# Binding a strand and helix of a family 52 glycosyltransferase

An aspartate stands out at this site, a negative charge on a β-strand between a valine and a leucine. The target is a family 52 glycosyltransferase from the Vibrio harveyi group, and the binder is a 126-residue nanobody.

Target sequence: MEKTFLFTQPISDLVTEDGKIELYKEISEKYNITVIKPHPRECTDYTKHFSCLVLDKFIPAEVLISPDDKNVHLYTLNSTSVLNLKEVNDNIQVDLLALDLHDFLTQWKTDKNLK

Starting nanobody: QVQLQESGGGLVQAGGSLRLSCAASGNIYFIYYMGWYRQAPGKERELVASISYGGSTDYADSVKGRFTISRDNAKNTVYLQMNSLKPEDTAVYYCAALAAVSVTGGYGRYRLYRYWGQGTQVTVSS

Here is the predicted structure of the unmutated complex.
């Protein structure tokens, strides 16, 4: 079965907790996320908001993905933790949804206000 | 697609210098790391030097103090200044980059790829 990860990150200085959950729900629906990996510095309980598998935030990312895995897709806003995973396993697909987090979140908040 | 174009290799006498260049071109939104690897016959490819977008560098122990990596972010180009060359430095040198490329042809989603150059021969004669 294909493993599609969302690697979350702390963004509370840029959006509210409700905004963070809304954003990650949009991402989860759009990309069919099957696993959420919380960042260790977050306090958010993703199990209250998502029905997919939510991993222990303290599990190191390198433990989650075999070097031989070929059907792993990772999504993140711009977390640098995915760079190391791509370095050690070039077969995984890694997508970044933001290059500059501030610019991305500012635009996302603006887009939500226009409706 | 992204291409890495290397230049500057060649034959040089021991104690001499060479400067390698590698320019990245194509549909690139951001390059996280650029660097140089080398492979001598019968050996595994090894890191020589790498440099991040912010200028943080890493060097193999065997080249510290002799080689200097630098990067021009505006030109997407990495350089390797190789001084005090030794016969042991003889190898094919490969440029590498870890880069984000847009997967939609525009704003919104970027995919990480590792790219390799074709390699350039550096030969150091005694």

Numbering runs sequentially along each chain, without an antibody scheme. Every structure and effect described here is computed rather than measured.

The nanobody's CDR3 loop lies along the target strand around Asp95 and reaches the helix bearing Leu83 and Glu87, while CDR1 covers nearby target leucines. Each step alters the working design, the best sequence so far, and only improvements are carried forward.

## CDR3 beside the helix

The first step, Arg114→Ser, replaces a binder arginine that forms a salt bridge with target Glu87. It yields a binder predicted to grip about as firmly as the starting design. The serine hydrogen-bonds to target Asp90, which may offset the lost bridge and some packing lost by binder Arg109 and Arg111.

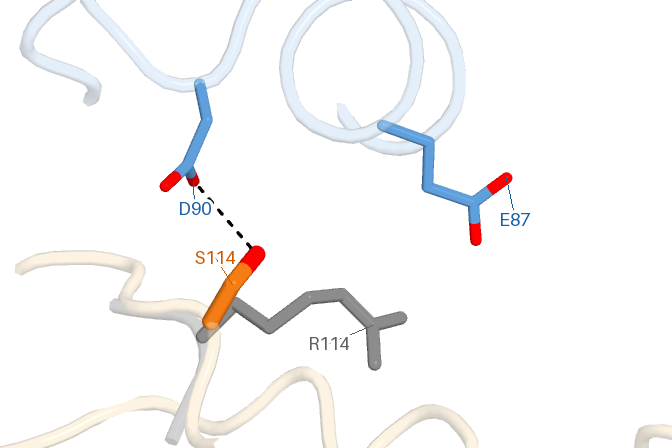
Arg114→Ser, with the old side chain in gray, the new one in orange, and target Glu87 and Asp90 in blue. Only one of the repeated predictions is pictured each time, with dashes for its possible hydrogen bonds; the discussion ignores those that don't recur across predictions.

Leu98→Asn changes a CDR3 residue resting against target Leu83 and Glu87. Owing to this substitution, the modelled complex weakens greatly. No reliable binding arrangement emerges, so new contacts are unknown. Asparagine is close to leucine in size, which suggests that its polarity is the problem beside Leu83.

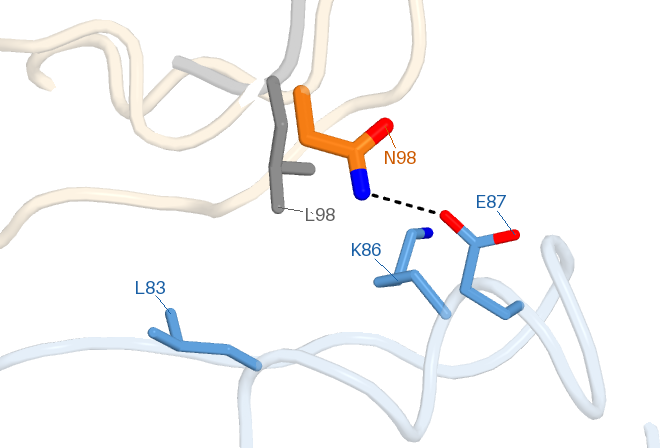
Leu98→Asn with target Leu83, Lys86 and Glu87.

## Along the strand

Gly108→Trp puts a large ring where CDR3 only grazes target Leu96 and Leu97. With the working design as the baseline, it leaves predicted affinity about level. Tryptophan brushes the same leucines just as lightly, so its bulk apparently finds little to bury against.

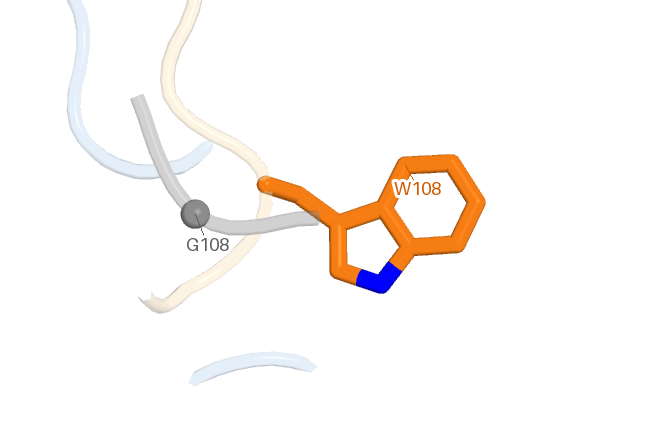
Gly108→Trp, with no target residue near enough to be drawn.

Arg111→His alters a binder residue that lies against target Gln93 and Asp95 and forms a salt bridge with the latter. Predicted affinity following the substitution is maintained. Histidine hydrogen-bonds to Asp95 and seems an adequate stand-in for the charge pair.

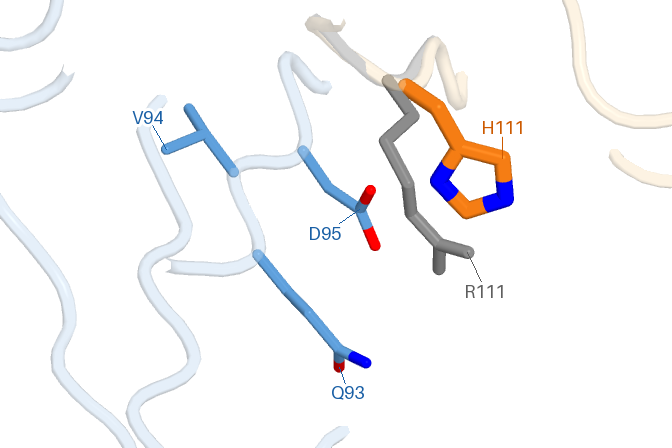
Arg111→His with target Gln93, Val94 and Asp95.

## Around target Leu99

Tyr29→Val shrinks a CDR1 side chain that leans on target Leu99. The resulting binder is predicted to grip more firmly, and it becomes the working design. Valine touches the same leucine, so the contacts alone do not explain the gain. A compact nonpolar group may simply fit this loop more easily.

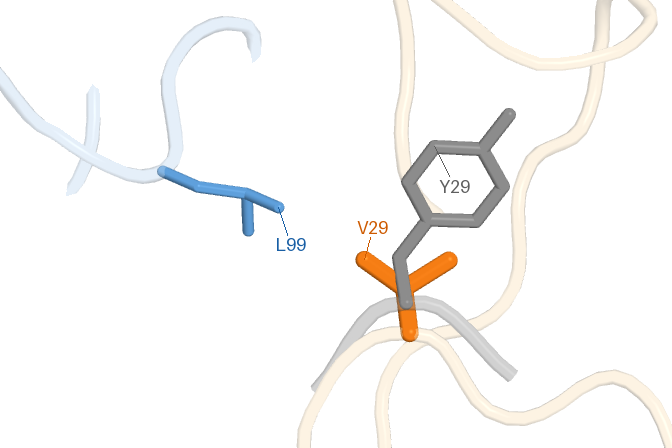
Tyr29→Val with target Leu99.

The next step combines Tyr110→Ile and Arg114→Leu. Binder Tyr110 covers target Leu96, Ala98 and Leu99 and shares a backbone hydrogen bond with Leu96, while Arg114 pairs with target Glu87. With both substitutions, the modelled complex weakens sharply, and the binder cannot be placed with confidence. Since serine is tolerated at 114, suspicion falls on losing the tyrosine, although leucine at 114 could carry its own cost.

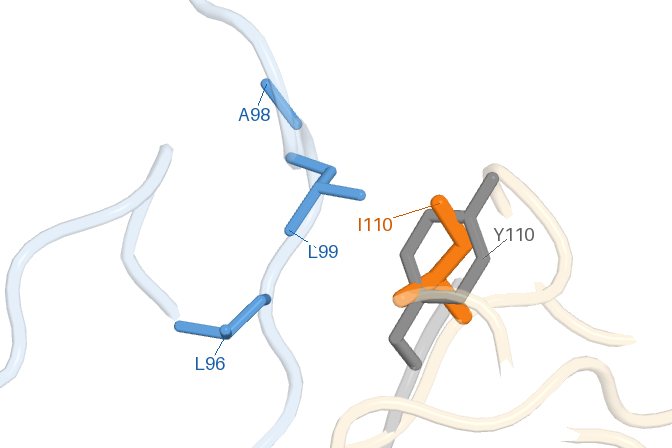
Tyr110→Ile with target Leu96, Ala98 and Leu99.

## CDR3 between target Tyr31 and the strand

Gly108→Pro and Tyr113→Gln change binder residues that only skim target Leu97 and Lys86, respectively. Relative to the working design, the pair raises predicted affinity, and both are carried forward alongside Val29.

Pro108 lightly touches target Tyr31, and Gln113 has no lasting target contact. Elsewhere, binder Tyr107 now settles against Tyr31, while Arg109 loses packing against target Leu97 and Arg111 against Asp95. Proline restricts the backbone and may hold the loop so that Tyr107 meets the target, but neither substitution is tested alone.

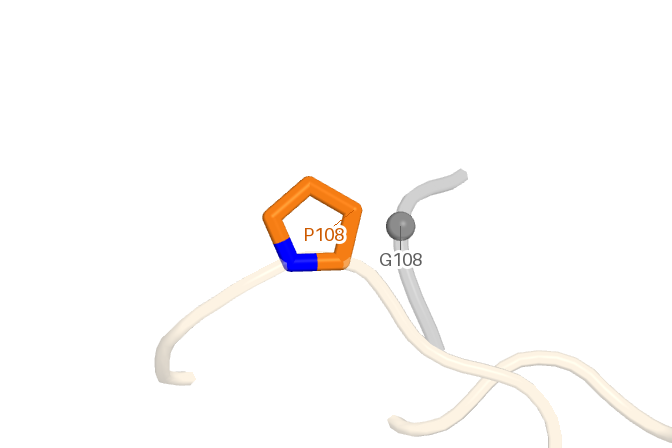
Gly108→Pro, with no target residue close enough to show.

Phe30→Gly comes with Arg109→Pro. Binder Phe30, initially against target Leu99, has no persistent contact by now, whereas Arg109 lies on target Tyr31 and forms a salt bridge with Asp95. Predicted affinity following these substitutions decreases. Gly30 also lacks a steady partner, and Pro109 rests on target Leu97. The missing salt bridge is a plausible cause, though either substitution could also disturb its loop's shape.

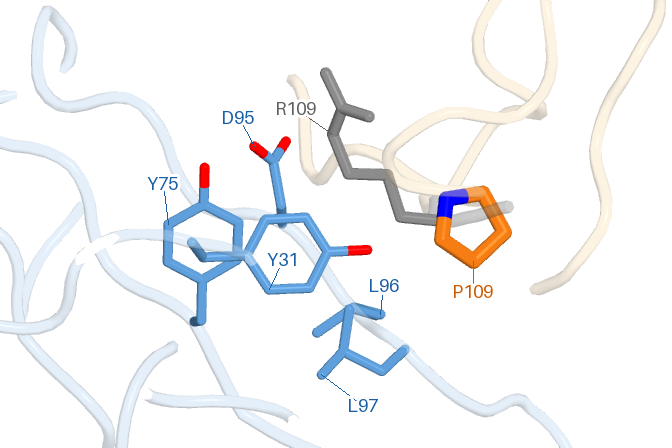
Arg109→Pro with target residues including Tyr31, Asp95 and Leu97.

Val103→Thr and Tyr110→Leu both fall in CDR3. Val103 scarcely reaches target Asp95, while Tyr110 now spans target Leu96 through Leu99. The step yields a binder expected to grip far less firmly than the working design.

Thr103 makes no stable contact. Leu110 keeps the backbone hydrogen bond to Leu96 but packs only against Leu99. Binder Val29 and Tyr107 lose their packing, although Arg111 regains some on Asp95. The broad tyrosine ring probably helps seat the binder in a way that backbone pairing cannot, but the threonine may share the blame.

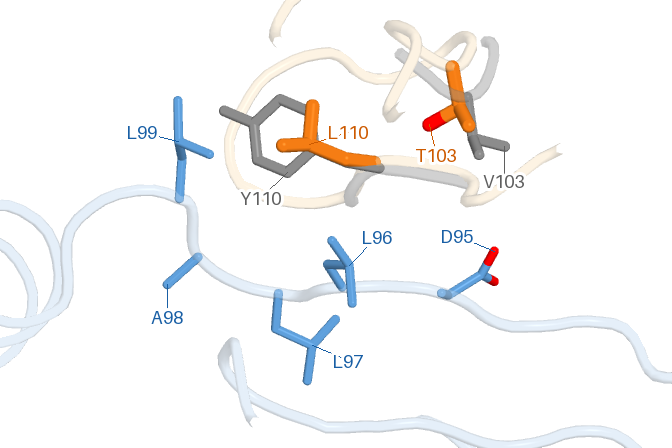
Tyr110→Leu and Val103→Thr with target Asp95 through Leu99.

Tyr107→Phe removes the hydroxyl from a binder ring that contacts target Lys30 and Tyr31. Owing to this substitution, the modelled complex weakens. Phenylalanine stays on Lys30 but leaves Tyr31, and binder Tyr33 parts from target Leu83. The hydroxyl may help orient the ring, although no hydrogen bond to the target is evident.

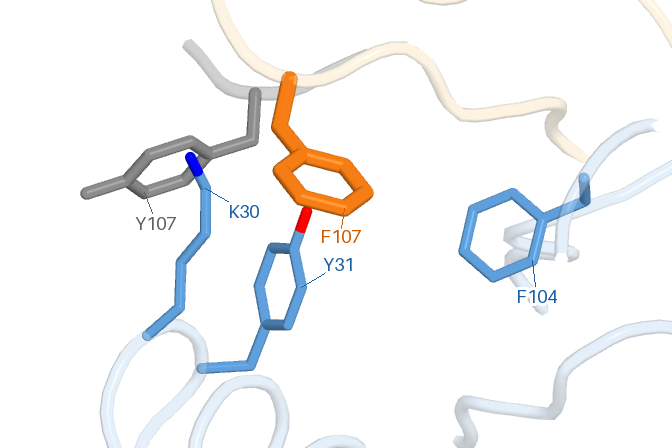
Tyr107→Phe with target Lys30, Tyr31 and Phe104.

## CDR1 and CDR3 across the helix and strand

Tyr33→Phe is paired with Arg111→Thr. Tyr33 in CDR1 touches target Leu83, and Arg111 meets target Gln93 and bridges to Asp95. Against the working design, the pair lowers predicted affinity. Phe33 retains Leu83, Thr111 hydrogen-bonds to Asp95, and binder Arg109 gains contact with target Leu97. Histidine at 111 also hydrogen-bonds to Asp95 without a penalty, so the cost may lie in threonine's shorter, branched shape or in the change at 33.

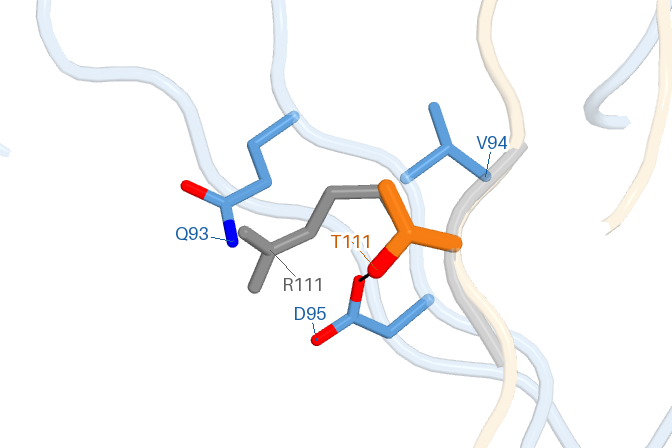
Arg111→Thr with target Gln93, Val94 and Asp95.

Tyr33→Asn and Ala100→Thr replace the ring on target Leu83 and a CDR3 alanine at the fringe of target Leu99. Computed affinity is roughly maintained, and the working design stays unchanged. Asn33 hydrogen-bonds to target Glu87, and Thr100 meets target Leu96. These contacts may balance the loss of the ring and of binder Arg109's packing against target Tyr31.

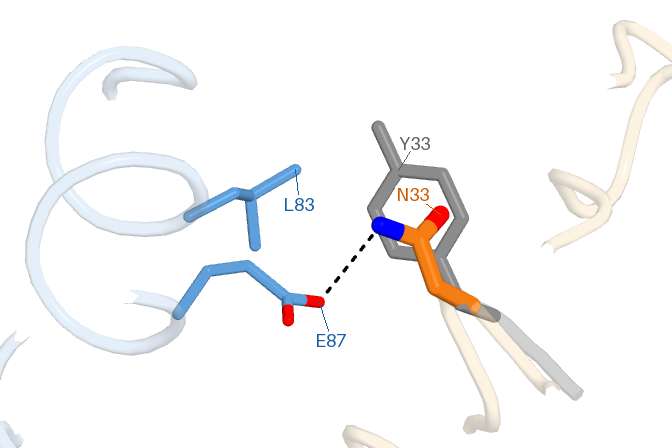
Tyr33→Asn with target Leu83 and Glu87.

Tyr32→Lys and Tyr110→Gly change binder rings that share target Leu96. Tyr32 also touches Leu83, and Tyr110 extends along the target loop to Leu99. This binder is predicted to grip far less firmly, and it has no dependable docked position. A charged side chain and a bare backbone presumably cover the leucines poorly, though their effects cannot be separated.

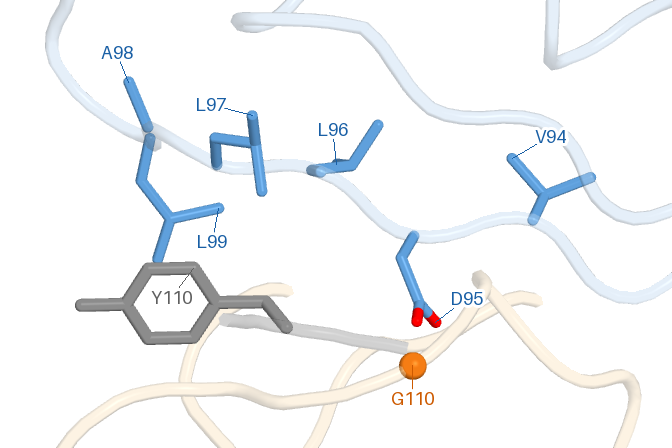
Tyr110→Gly, with the variant laid onto the earlier design's pose beside target Val94 through Leu99.

## Facing target Asp95 and Val94

Arg111→Gly removes the binder side chain that meets target Gln93 and Asp95. The modelled complex weakens greatly as a result. Glycine only grazes target Val94 and Asp95. Taken with histidine's tolerance, this suggests that the position needs a substantial polar partner for Asp95, and glycine's flexibility may also loosen the neighbouring backbone pairing.

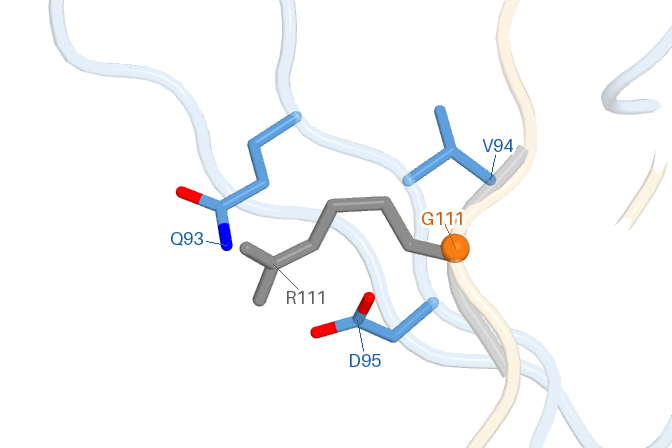
Arg111→Gly with target Gln93, Val94 and Asp95.

Arg109→Asn shortens and neutralizes the binder residue that lies on target Tyr31 and bridges to Asp95. Relative to the working design, it lowers predicted affinity steeply. Asparagine touches and hydrogen-bonds to Tyr31 but misses Asp95. Binder Tyr107 also leaves Tyr31, and binder Tyr33 leaves target Leu83. As with proline here, the salt bridge is gone, so arginine's reach and charge probably matter.

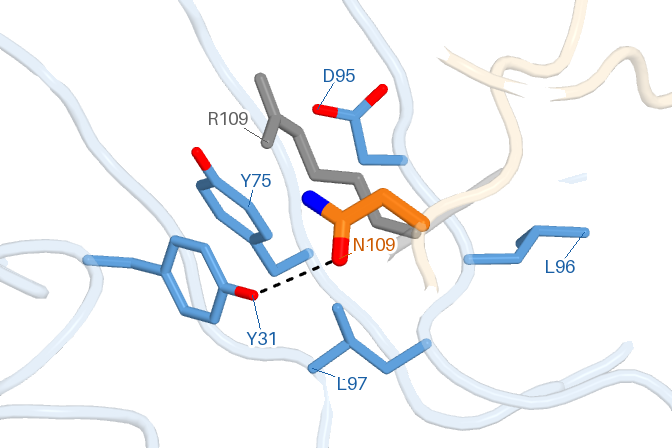
Arg109→Asn with target residues including Tyr31, Tyr75 and Asp95.

Tyr33→Phe returns, now with Leu112→Phe. Both binder residues touch target Leu83, and Leu112 also nestles against Lys86 and Val94, sharing a backbone hydrogen bond with the latter. Predicted affinity following the pair decreases greatly.

Phe112 keeps the backbone bond and Leu83, but trades its packing on Lys86 and Val94 for target Leu96, which binder Tyr32 loses. Phe33 shifts to target Glu87. The ring at 112 may be too bulky for the space between helix and strand, but Phe33 appears only in poorer variants and may contribute.

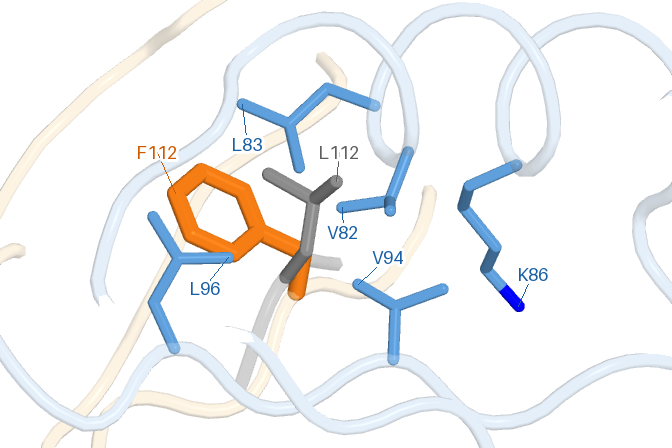
Leu112→Phe with target Val82, Leu83, Lys86, Val94 and Leu96.

## The whole interface

The best design carries Tyr29→Val, Gly108→Pro and Tyr113→Gln. It is predicted to bind far better than the starting nanobody, with moderate confidence in the modelled interface.

Final sequence: QVQLQESGGGLVQAGGSLRLSCAASGNIVFIYYMGWYRQAPGKERELVASISYGGSTDYADSVKGRFTISRDNAKNTVYLQMNSLKPEDTAVYYCAALAAVSVTGGYPRYRLQRYWGQGTQVTVSS

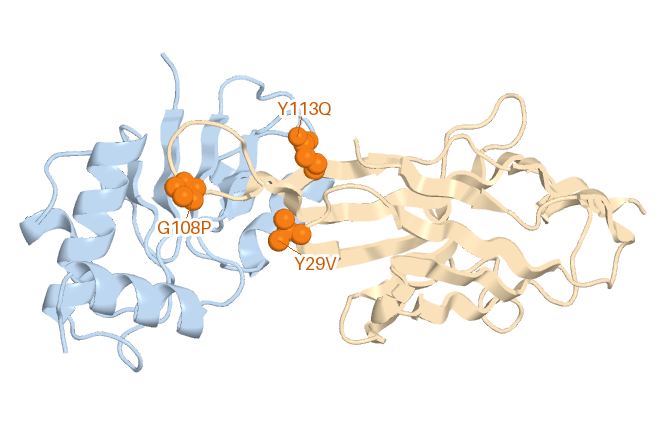
The final complex, with the target in pale blue, the binder in pale orange, and side chains that differ from the start as orange spheres.

The predictions favor a CDR3 whose backbone pairs with target Leu96 and Val94 through positions 110 and 112. Around that pairing, they favor tyrosine at 110 over the leucine-rich loop and leucines at 98 and 112 against target Leu83. Target Asp95 is best served by arginine at 109 and arginine or histidine at 111. At the edges, the preference is for valine at 29, tyrosine at 107 against target Lys30 and Tyr31, and proline at 108 together with glutamine at 113. Position 114 can give up its charge for serine.

The substitutions to avoid most clearly are asparagine at 98 or 109, glycine at 111, and phenylalanine at 107. Paired substitutions also argue, less directly, against removing the rings at 32 and 110 or enlarging Leu112. Overall, the predictions favor close-fitting nonpolar cover for the target's leucines, with long basic side chains reaching its aspartate.